Substitutions in an antibody Fv against Cmr5

The target is the CRISPR type III-B/RAMP module-associated protein Cmr5 from Aquificales: MKTLEQERSNYAFKCISEIKELKDISFEKNASSLISKLGTLILTNGLGNTLAFLFAKGKDHHLEVIAIISNWLFRQEGQKEPGFKRDNVKNEIEKIMKKLVLDASVEQYMYYTEETLRLVNWLRRFSDAMLESGGENE

The starting Fv, numbered sequentially along its heavy (H:) and light (L:) chains, is: VH: EVQLVQSGAEVKKPGSSVKVSCKASGYDITWGIIHWVRQAPGQGLEWIGEIDPEYGDTKYNQKFKDRATLTVDKSTSTAYMELSSLRSEDTAVYYCARSRWFLRSMAFYVWGQGTLVTVSS VL: DIQMTQSPSSVSASVGDRVTITCKASQSISDYLAWYQQKPGKSPKLLIYKTKNLRSGVPSRFSDSGSGTDFTLTISSLQPEDFATYFCQQTLSSPYTFGGGTKVEIK

This is the structural model for those sequences.
């Protein structure tokens, strides 16, 4: 039986490994740069505002991060969202934003925020170790 | 390190079925989407369908919907494609391929070696 | 379904030549297009995904361009290992359809 911390770290490792497996250095740099800032964004602006910001930016690495977070947070609901269906990307993200921000109770929202921060710590560690960085001036 | 290894060539009679296997190594098959593609001799590539190995969800090309069945055995990290009511025009190399579940790319970045299925009387 | 029309069906070329292959979608696919190389007896190999995203390890002589419905793959200086068949694929929505292929042959 794995601890929740082990499950969280294993999931983060798989997510970063999938990014690396694309063999796209530009995407790795963009993802690494975003992940390095993600914890601060959430602490400063809150989870909901951070996700809305990423959705508004809408580039591939912004959407990737939204998908990584949402798949983790909803992994135990029996109908896991196994990743975004490409045919309905905008609608899938809107459903996730509604679940996380509008439909969540105060207790659920606090749980989602804390759980996301713990996940982001592992994403940053693996991203720093495995992905090409965006460089110091980015 | 990530590999998809397919079962060997098969010779089948019209009206029968074939079941091709695709074993993942170097990763858990449930991480990613498995697609099936065929290529008739001297012809182009034709997408048959896909399966999400974690949930078993499938999508099929409408051309194959009534004859193709995609399944996964998670315990062996093996995907299967079964094609029924075989005809001579089903003679082709059948490939399995892997794409990411994430939005960025549904391109097929890992391919199996292919399985030749020959349908003849 | 989104139809992918690829041209030419074959190209006869020499080492060092510039080769251009075109691919046209029946409706807009934005930049959701991939290019594959296939050598005889081998499975396809992904070269470029989502237009302009060249995989590491793919030589820089391969490039592509396009958006919407019209796309091109360019090999700037053909090498002996580049004689193969090339396929485009739309990756926007299922069924993920392929172009008919372009065979690049020795002149």
């Amino acid at each position: 039986m794995k601890t929740l911390e082990q499950e969280r770290s294993n999931y983060a490792f798989k997510c970063i490994s999938e990014i690396k497996e694309l063999k796209d250095i530009s995407f790795e740099k963009n993802a690494s740069s975003l992940i390095s800032k993600l914890g601060t964004l959430i602490l400063t602006n809150g989870l909901g505002n951070t996700l809305a910001f990423l959705f508004a930016k809408g580039k591939d690495h912004h959407l990737e991060v939204i998908a990584i977070i949402s798949n983790w947070l909803f992994r135990q609901e029996g109908q896991k969202e196994p990743g975004f269906k490409r045919d309905n990307v905008k609608n899938e993200i809107e459903k996730i934003m509604k679940k996380l921000v509008l439909d969540a109770s105060v207790e659920q929202y606090m749980y989602y925020t804390e759980e996301t921060l713990r996940l982001v710590n592992w994403l940053r560690r693996f991203s720093d170790a495995m992905l090409e960085s965006g460089g110091e001036n980015e | 390190e990530v590999q998809l290894v397919q079962s060997g060539a098969e010779v089948k009679k019209p009206g029968s079925s074939v079941k091709v296997s695709c074993k993942a190594s170097g990763y858990d098959i449930t991480w990613g989407i498995i697609h099936w593609v065929r290529q008739a001799p001297g012809q182009g590539l034709e997408w048959i369908g896909e399966i999400d190995p974690e949930y078993g969800d499938t999508k099929y090309n409408q051309k194959f919907k009534d004859r193709a069945t995609l399944t996964v055995d998670k315990s062996t990290s093996t995907a299967y494609m079964e094609l029924s009511s075989l005809r001579s025009e089903d003679t082709a190399v059948y490939y399995c391929a892997r794409s990411r579940w994430f939005l960025r790319s549904m391109a097929f970045y890992v391919w199996g070696q292919g399985t030749l299925v020959t349908v003849s009387s | 379904d989104i139809q992918m029309t690829q041209s030419p069906s074959s190209v006869s070329a020499s080492v060092g030549d510039r080769v251009t292959i075109t691919c046209k979608a029946s409706q807009s696919i934005s930049d959701y297009l991939a290019w594959y190389q296939q050598k005889p007896g081998k499975s396809p190999k992904l070269l470029i995904y989502k237009t302009k995203n060249l995989r590491s390890g793919v030589p820089s002589r391969f490039s592509d361009s396009g958006s919407g419905t019209d796309f091109t793959l360019t090999i700037s200086s053909l090498q002996p290992e580049d004689f193969a068949t090339y396929f485009c694929q739309q990756t926007l929505s299922s069924p993920y359809t392929f172009g008919g292929g372009t065979k690049v042959e020795i002149k």

All structures and binding effects here are model predictions, so experiments might show something different.

H:Trp31 rests against target Lys14 and Glu18, while H:Arg104 touches target Leu22 and Phe27 and forms salt bridges with Asp24 and Asp60. Is binding preserved with tyrosine in place of H:Trp31 and phenylalanine in place of H:Arg104? Predicted binding is preserved and improved, and this mutant becomes the baseline. The tyrosine meets target Phe13, Lys14 and Ser17, and the phenylalanine meets Asp60, Leu63 and Val89. Nonpolar contact may outweigh the lost salt bridges, though neither substitution can be credited alone.

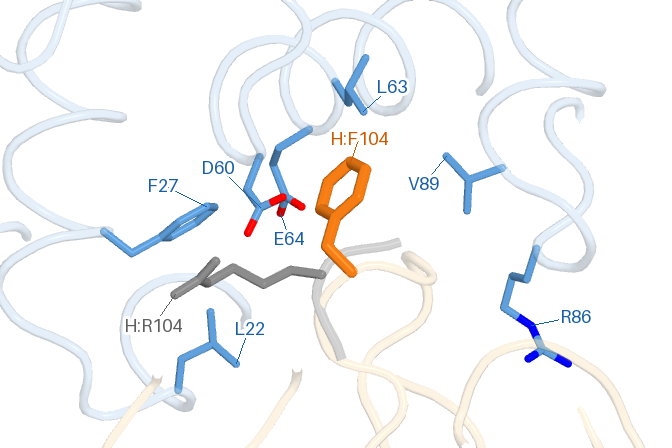
Phenylalanine in place of H:Arg104 near target Asp60, Leu63 and Val89, with the old side chain gray, the new orange and target residues blue. The close-ups each come from a single predicted structure, whose polar contacts are dashed; the text counts only contacts that most of the models share.

H:Gly32 makes a backbone hydrogen bond to target Glu18, and H:Tyr55 lies along target Lys80, Glu81 and Pro82. Is leucine in place of H:Gly32, with aspartate in place of H:Tyr55, likely to harm binding? Yes, it is predicted to be harmful. The leucine only grazes target Glu18, and the aspartate finds no lasting partner. Added bulk may disturb the first heavy-chain loop, and a short acid probably suits target Glu81 poorly.

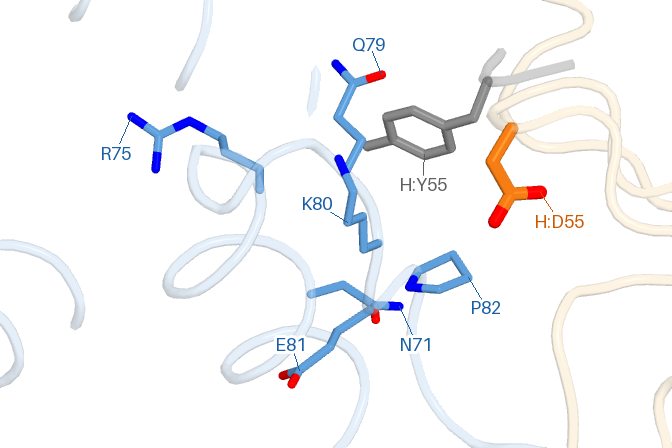
Aspartate in place of H:Tyr55, with target Lys80, Glu81 and Pro82.

H:Leu103 touches target Val89, while L:Tyr49 touches target Leu22 and hydrogen-bonds to Asp24. Does glutamate in place of H:Leu103, with tryptophan in place of L:Tyr49, compromise binding? No, predicted binding roughly matches the baseline, which is kept. The glutamate makes little contact, but the tryptophan retains the tyrosine's partners and adds target Phe27, so a loss and a gain may cancel.

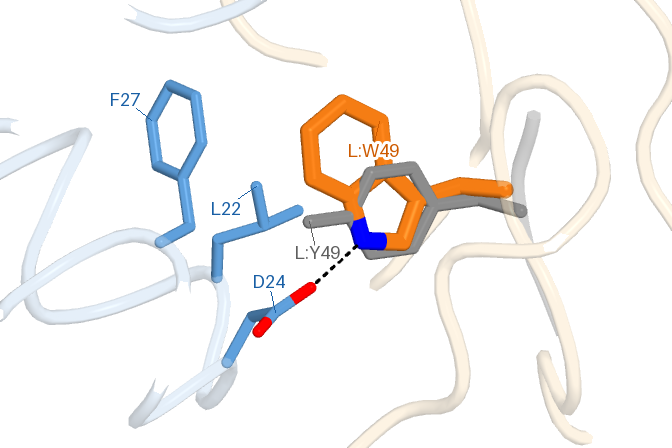
Tryptophan in place of L:Tyr49, with target Leu22, Asp24 and Phe27.

H:Asp57 sits near the like charge of target Glu81, while H:Arg100 contacts target Glu18 and Leu22 and pairs with Glu64. Is binding preserved with serine in place of H:Asp57 and leucine in place of H:Arg100? It is preserved and improved in the model, and both substitutions carry forward. The leucine lies against target Glu18, Glu21 and Leu22, and H:Glu54 gains a salt bridge to target Lys14. The serine has little contact and may simply relieve repulsion.

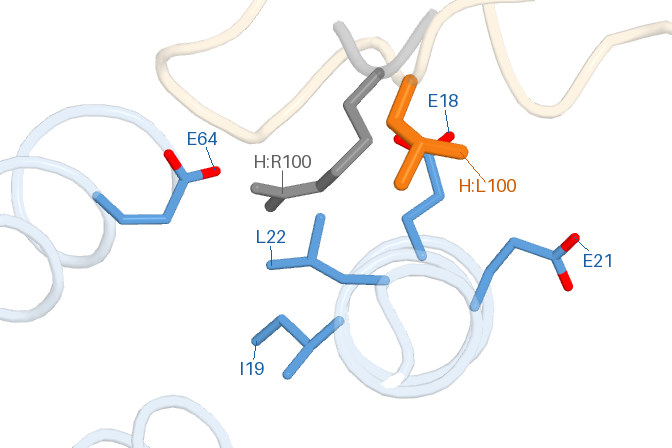
Leucine in place of H:Arg100, with target Glu18, Glu21 and Leu22.

Is leucine in place of L:Ser94, which brushes target Asp87, likely to be harmful? Yes, weaker binding is predicted. The leucine makes no stable contact, and hydrogen bonds disappear between L:Tyr96 and target Asp87 and between H:Trp101 and target Arg86. A small polar residue seems to fit better beside this charged loop.

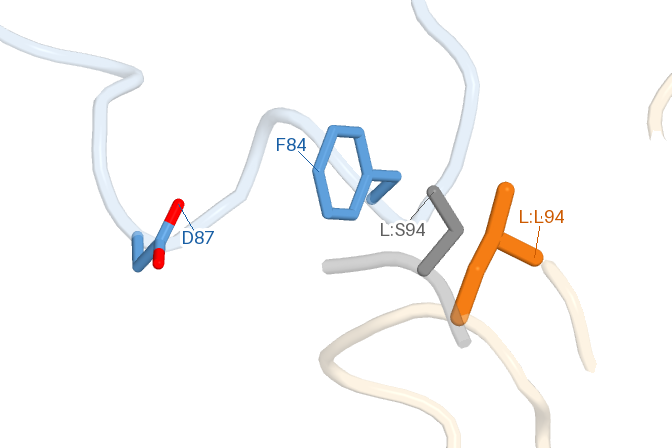
Leucine in place of L:Ser94, with target Phe84 and Asp87.

Does valine in place of H:Tyr31, which covers target Phe13, Lys14 and Ser17, compromise binding relative to the baseline? Yes, it compromises predicted binding. The valine touches target Lys14 and Glu18 but misses Phe13 and Ser17, suggesting that this helix surface rewards the reach of the tyrosine ring.

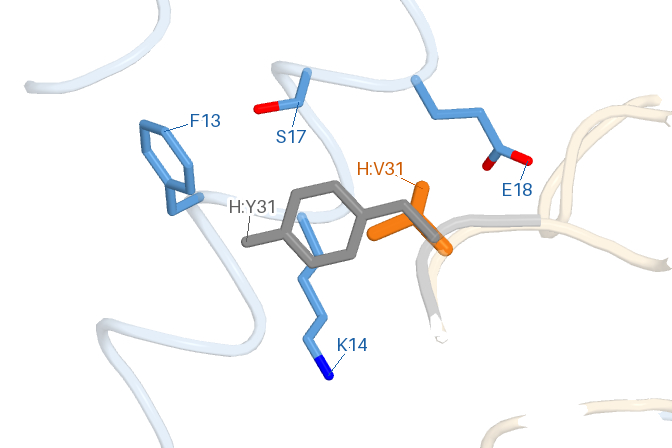
Valine in place of H:Tyr31, with target Phe13, Lys14, Ser17 and Glu18.

H:Leu100 contacts target Glu18, Glu21 and Leu22, while H:Trp101 touches target Pro82 and makes backbone hydrogen bonds to Glu18 and Arg86. Is binding preserved with serine in place of H:Leu100 and leucine in place of H:Trp101? No, computed binding is reduced. The serine keeps only target Glu18, the new leucine skims Arg86, and H:Arg98 loses its salt bridge to target Glu21. Lost nonpolar bulk at H:100 is a plausible cause, though it is not tested alone.

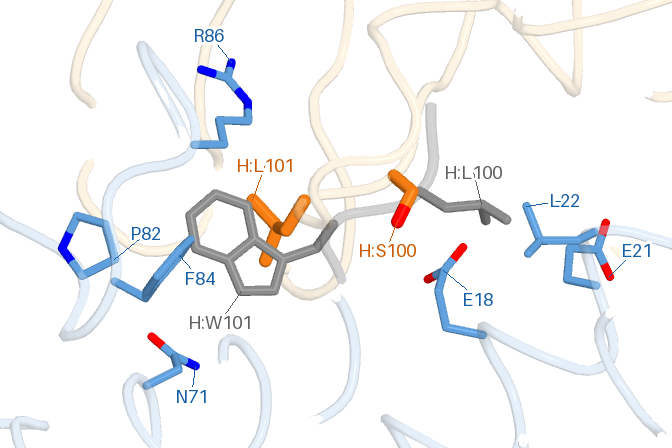
Serine and leucine in place of H:Leu100 and H:Trp101, with target Glu18, Leu22 and Arg86.

H:Lys59 forms a salt bridge with target Asp87, which L:Ser93 just reaches, and H:Trp101 still contacts target Glu18, Pro82 and Arg86. Are glycine in place of H:Lys59, leucine in place of H:Trp101 and aspartate in place of L:Ser93 likely to be harmful? No, together they are predicted to be beneficial, and this mutant becomes the baseline. The leucine settles against target Glu18, Ile19 and Glu64. The glycine loses the salt bridge, while the aspartate hydrogen-bonds to the backbone of target Asn88 despite the nearby charge of Asp87. H:Leu101 may need H:Leu100 beside it, although the accompanying substitutions could also explain the gain.

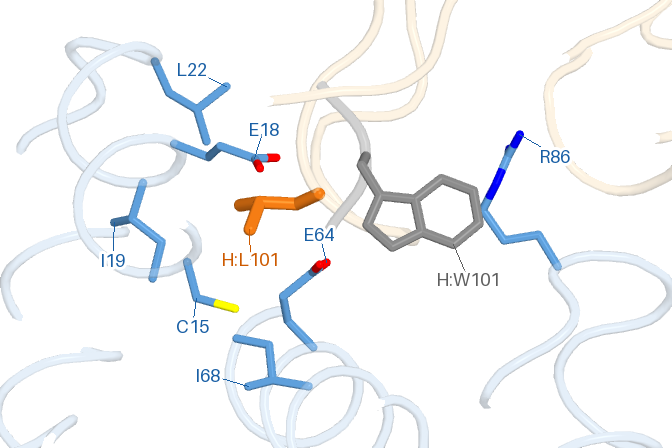
Leucine in place of H:Trp101, with target Glu18, Ile19 and Glu64.

H:Phe102 nestles among target Ala67, Ile68, Asn71, Phe84 and Arg86, and L:Tyr49 hydrogen-bonds to target Asp24. Does tyrosine in place of H:Phe102, with arginine in place of L:Tyr49, compromise binding? Yes, modelled binding suffers. The arginine gains a salt bridge to target Asp24, but the new tyrosine rests only on Glu64. Its hydroxyl may be unwelcome in the largely nonpolar site that phenylalanine fills.

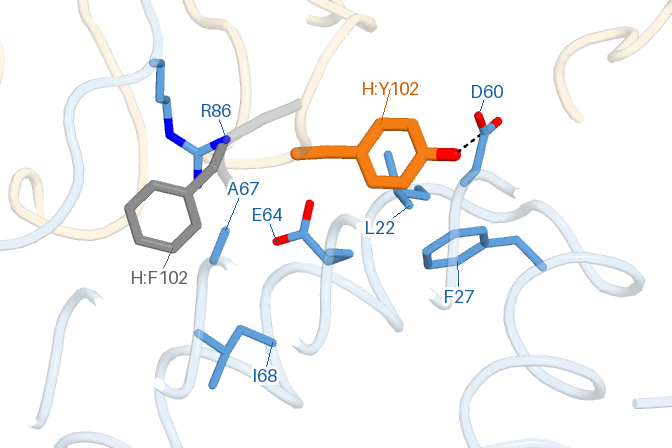
Tyrosine in place of H:Phe102, with target Glu64, Ala67 and Ile68.

H:Tyr55 lies loosely near target Lys80, H:Phe104 contacts target Leu22, Asp24, Phe27 and Asp60, and L:Tyr49 bonds to target Asp24. Is binding preserved with glutamate in place of H:Tyr55 and asparagine in place of both H:Phe104 and L:Tyr49? No, predicted binding is greatly reduced. The model cannot place this mutant reliably, so no contacts explain the result. Removing so much aromatic surface may be responsible.

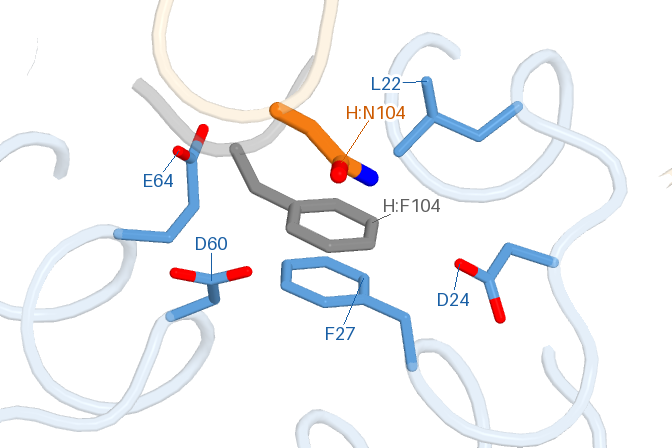
Asparagine in place of H:Phe104, with target Leu22, Phe27 and Asp60.

Is isoleucine in place of H:Leu103, which touches target Leu63, Glu64, Ala67, Phe84 and Val89, likely to be harmful? No, a benefit is predicted, and it joins the baseline. The isoleucine keeps target Leu63, Val89 and a backbone hydrogen bond to Glu64, but gives up Ala67 and Phe84, so its own contacts do not explain the gain. Its branching may help position other residues, since H:Leu101 gains a backbone hydrogen bond to target Arg86 and H:Tyr55 settles onto target Glu81 and Pro82.

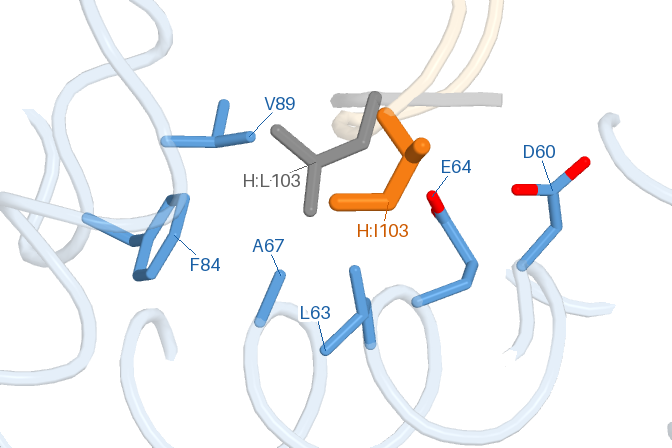
Isoleucine in place of H:Leu103, with target Leu63, Glu64 and Val89.

H:Thr30 makes a backbone hydrogen bond to target Lys14, and H:Ser57 skims target Lys80, Glu81 and Pro82. Does tryptophan in place of H:Thr30, with leucine in place of H:Ser57, compromise binding? Yes, it is expected to weaken. The leucine reaches target Pro82, but the tryptophan has no consistent partner. The added contact probably fails to repay the lost hydrogen bond.

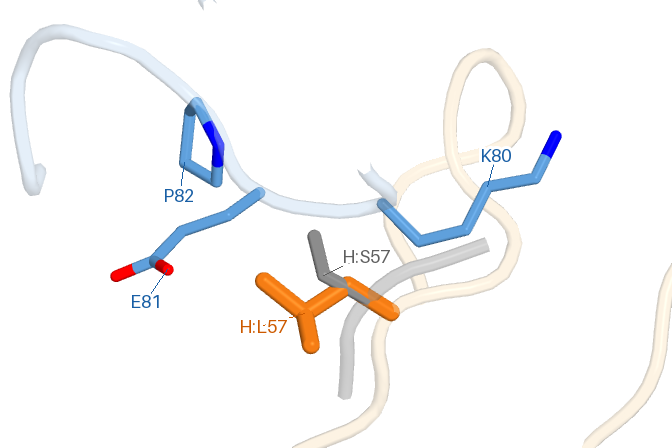
Leucine in place of H:Ser57, with target Lys80, Glu81 and Pro82.

H:Ser57 and L:Ser56 lightly touch target Glu81 and Lys23 respectively, while H:Leu101 sits among target Glu18, Ile19, Leu22 and Glu64. Is binding preserved with glutamate in place of H:Ser57, aspartate in place of H:Leu101 and glutamine in place of L:Ser56? No, computed binding falls sharply. The Fv shifts, the aspartate pairs with target Lys80, and the glutamine engages Lys23. The target's glutamates probably repel an acid from the leucine's site, and H:Glu57 may add further repulsion.

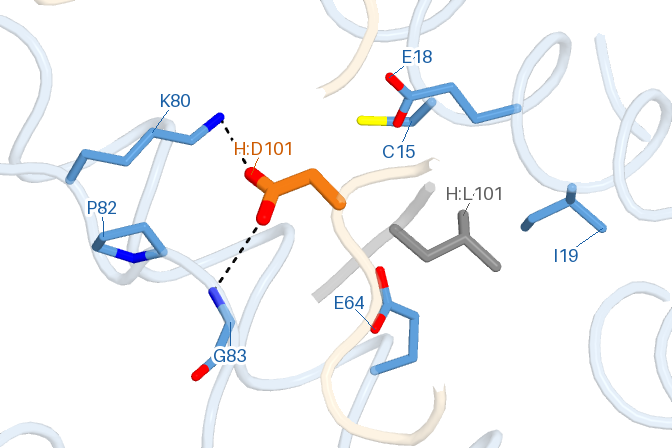
Aspartate in place of H:Leu101, with target Glu18, Glu64 and Lys80.

H:Ile103 contacts target Leu63, Glu64 and Val89, H:Ser105 touches target Arg86, and L:Tyr96 hydrogen-bonds to target Asp87. Are proline in place of H:Ile103, aspartate in place of H:Ser105 and arginine in place of L:Tyr96 likely to be harmful? Yes, the predicted harm is large. The arginine pairs with target Asp87, but the aspartate loses contact and the proline touches only Asp60. Proline has no backbone NH to donate, which may explain the lost hydrogen bond to target Glu64.

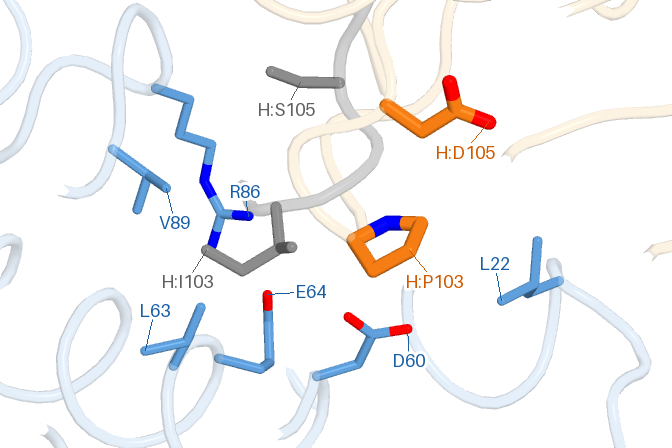
Proline and aspartate in place of H:Ile103 and H:Ser105, with target Asp60, Glu64 and Arg86.

The best design, predicted to bind far better than the start, carries H:Tyr31, H:Ser57, H:Gly59, H:Leu100, H:Leu101, H:Ile103, H:Phe104 and L:Asp93: VH: EVQLVQSGAEVKKPGSSVKVSCKASGYDITYGIIHWVRQAPGQGLEWIGEIDPEYGSTGYNQKFKDRATLTVDKSTSTAYMELSSLRSEDTAVYYCARSLLFIFSMAFYVWGQGTLVTVSS VL: DIQMTQSPSSVSASVGDRVTITCKASQSISDYLAWYQQKPGKSPKLLIYKTKNLRSGVPSRFSDSGSGTDFTLTISSLQPEDFATYFCQQTLDSPYTFGGGTKVEIK

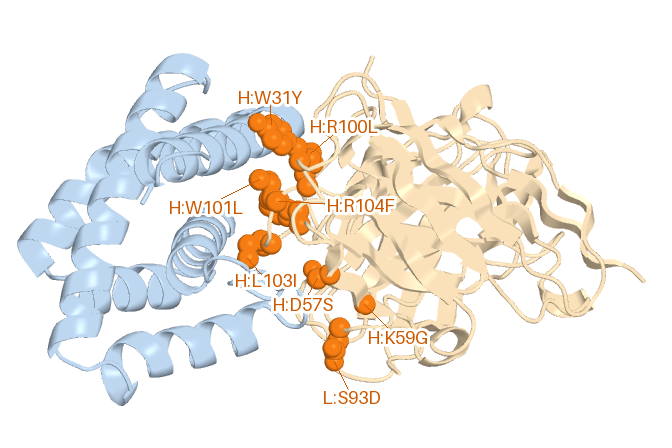
The final complex, with the target pale blue, the binder pale orange and substituted side chains as orange spheres.

Against Cmr5, the predictions favor a nonpolar third heavy-chain loop, even though the site is rich in acids. Leucines at H:100 and H:101 cover the target helix from Glu18 to Leu22. H:Phe102 sits by target Ala67, Ile68 and Phe84, H:Ile103 by Leu63 and Val89, and H:Phe104 by Leu22 and Phe27. The loop's backbone supplies hydrogen bonds to target Glu18, Glu64 and Arg86.

Around this core, the predictions favor tyrosine at H:31 and serine at L:94. Combined substitutions also point, less certainly, to aromatic residues at H:55 and L:49 and small uncharged ones at H:30, H:32 and H:57. With the same caution, they argue against acids at H:55 and H:101, proline at H:103, and more polar side chains at H:100, H:102 and H:104. A new salt bridge is not expected to rescue a design that loses its nonpolar fit.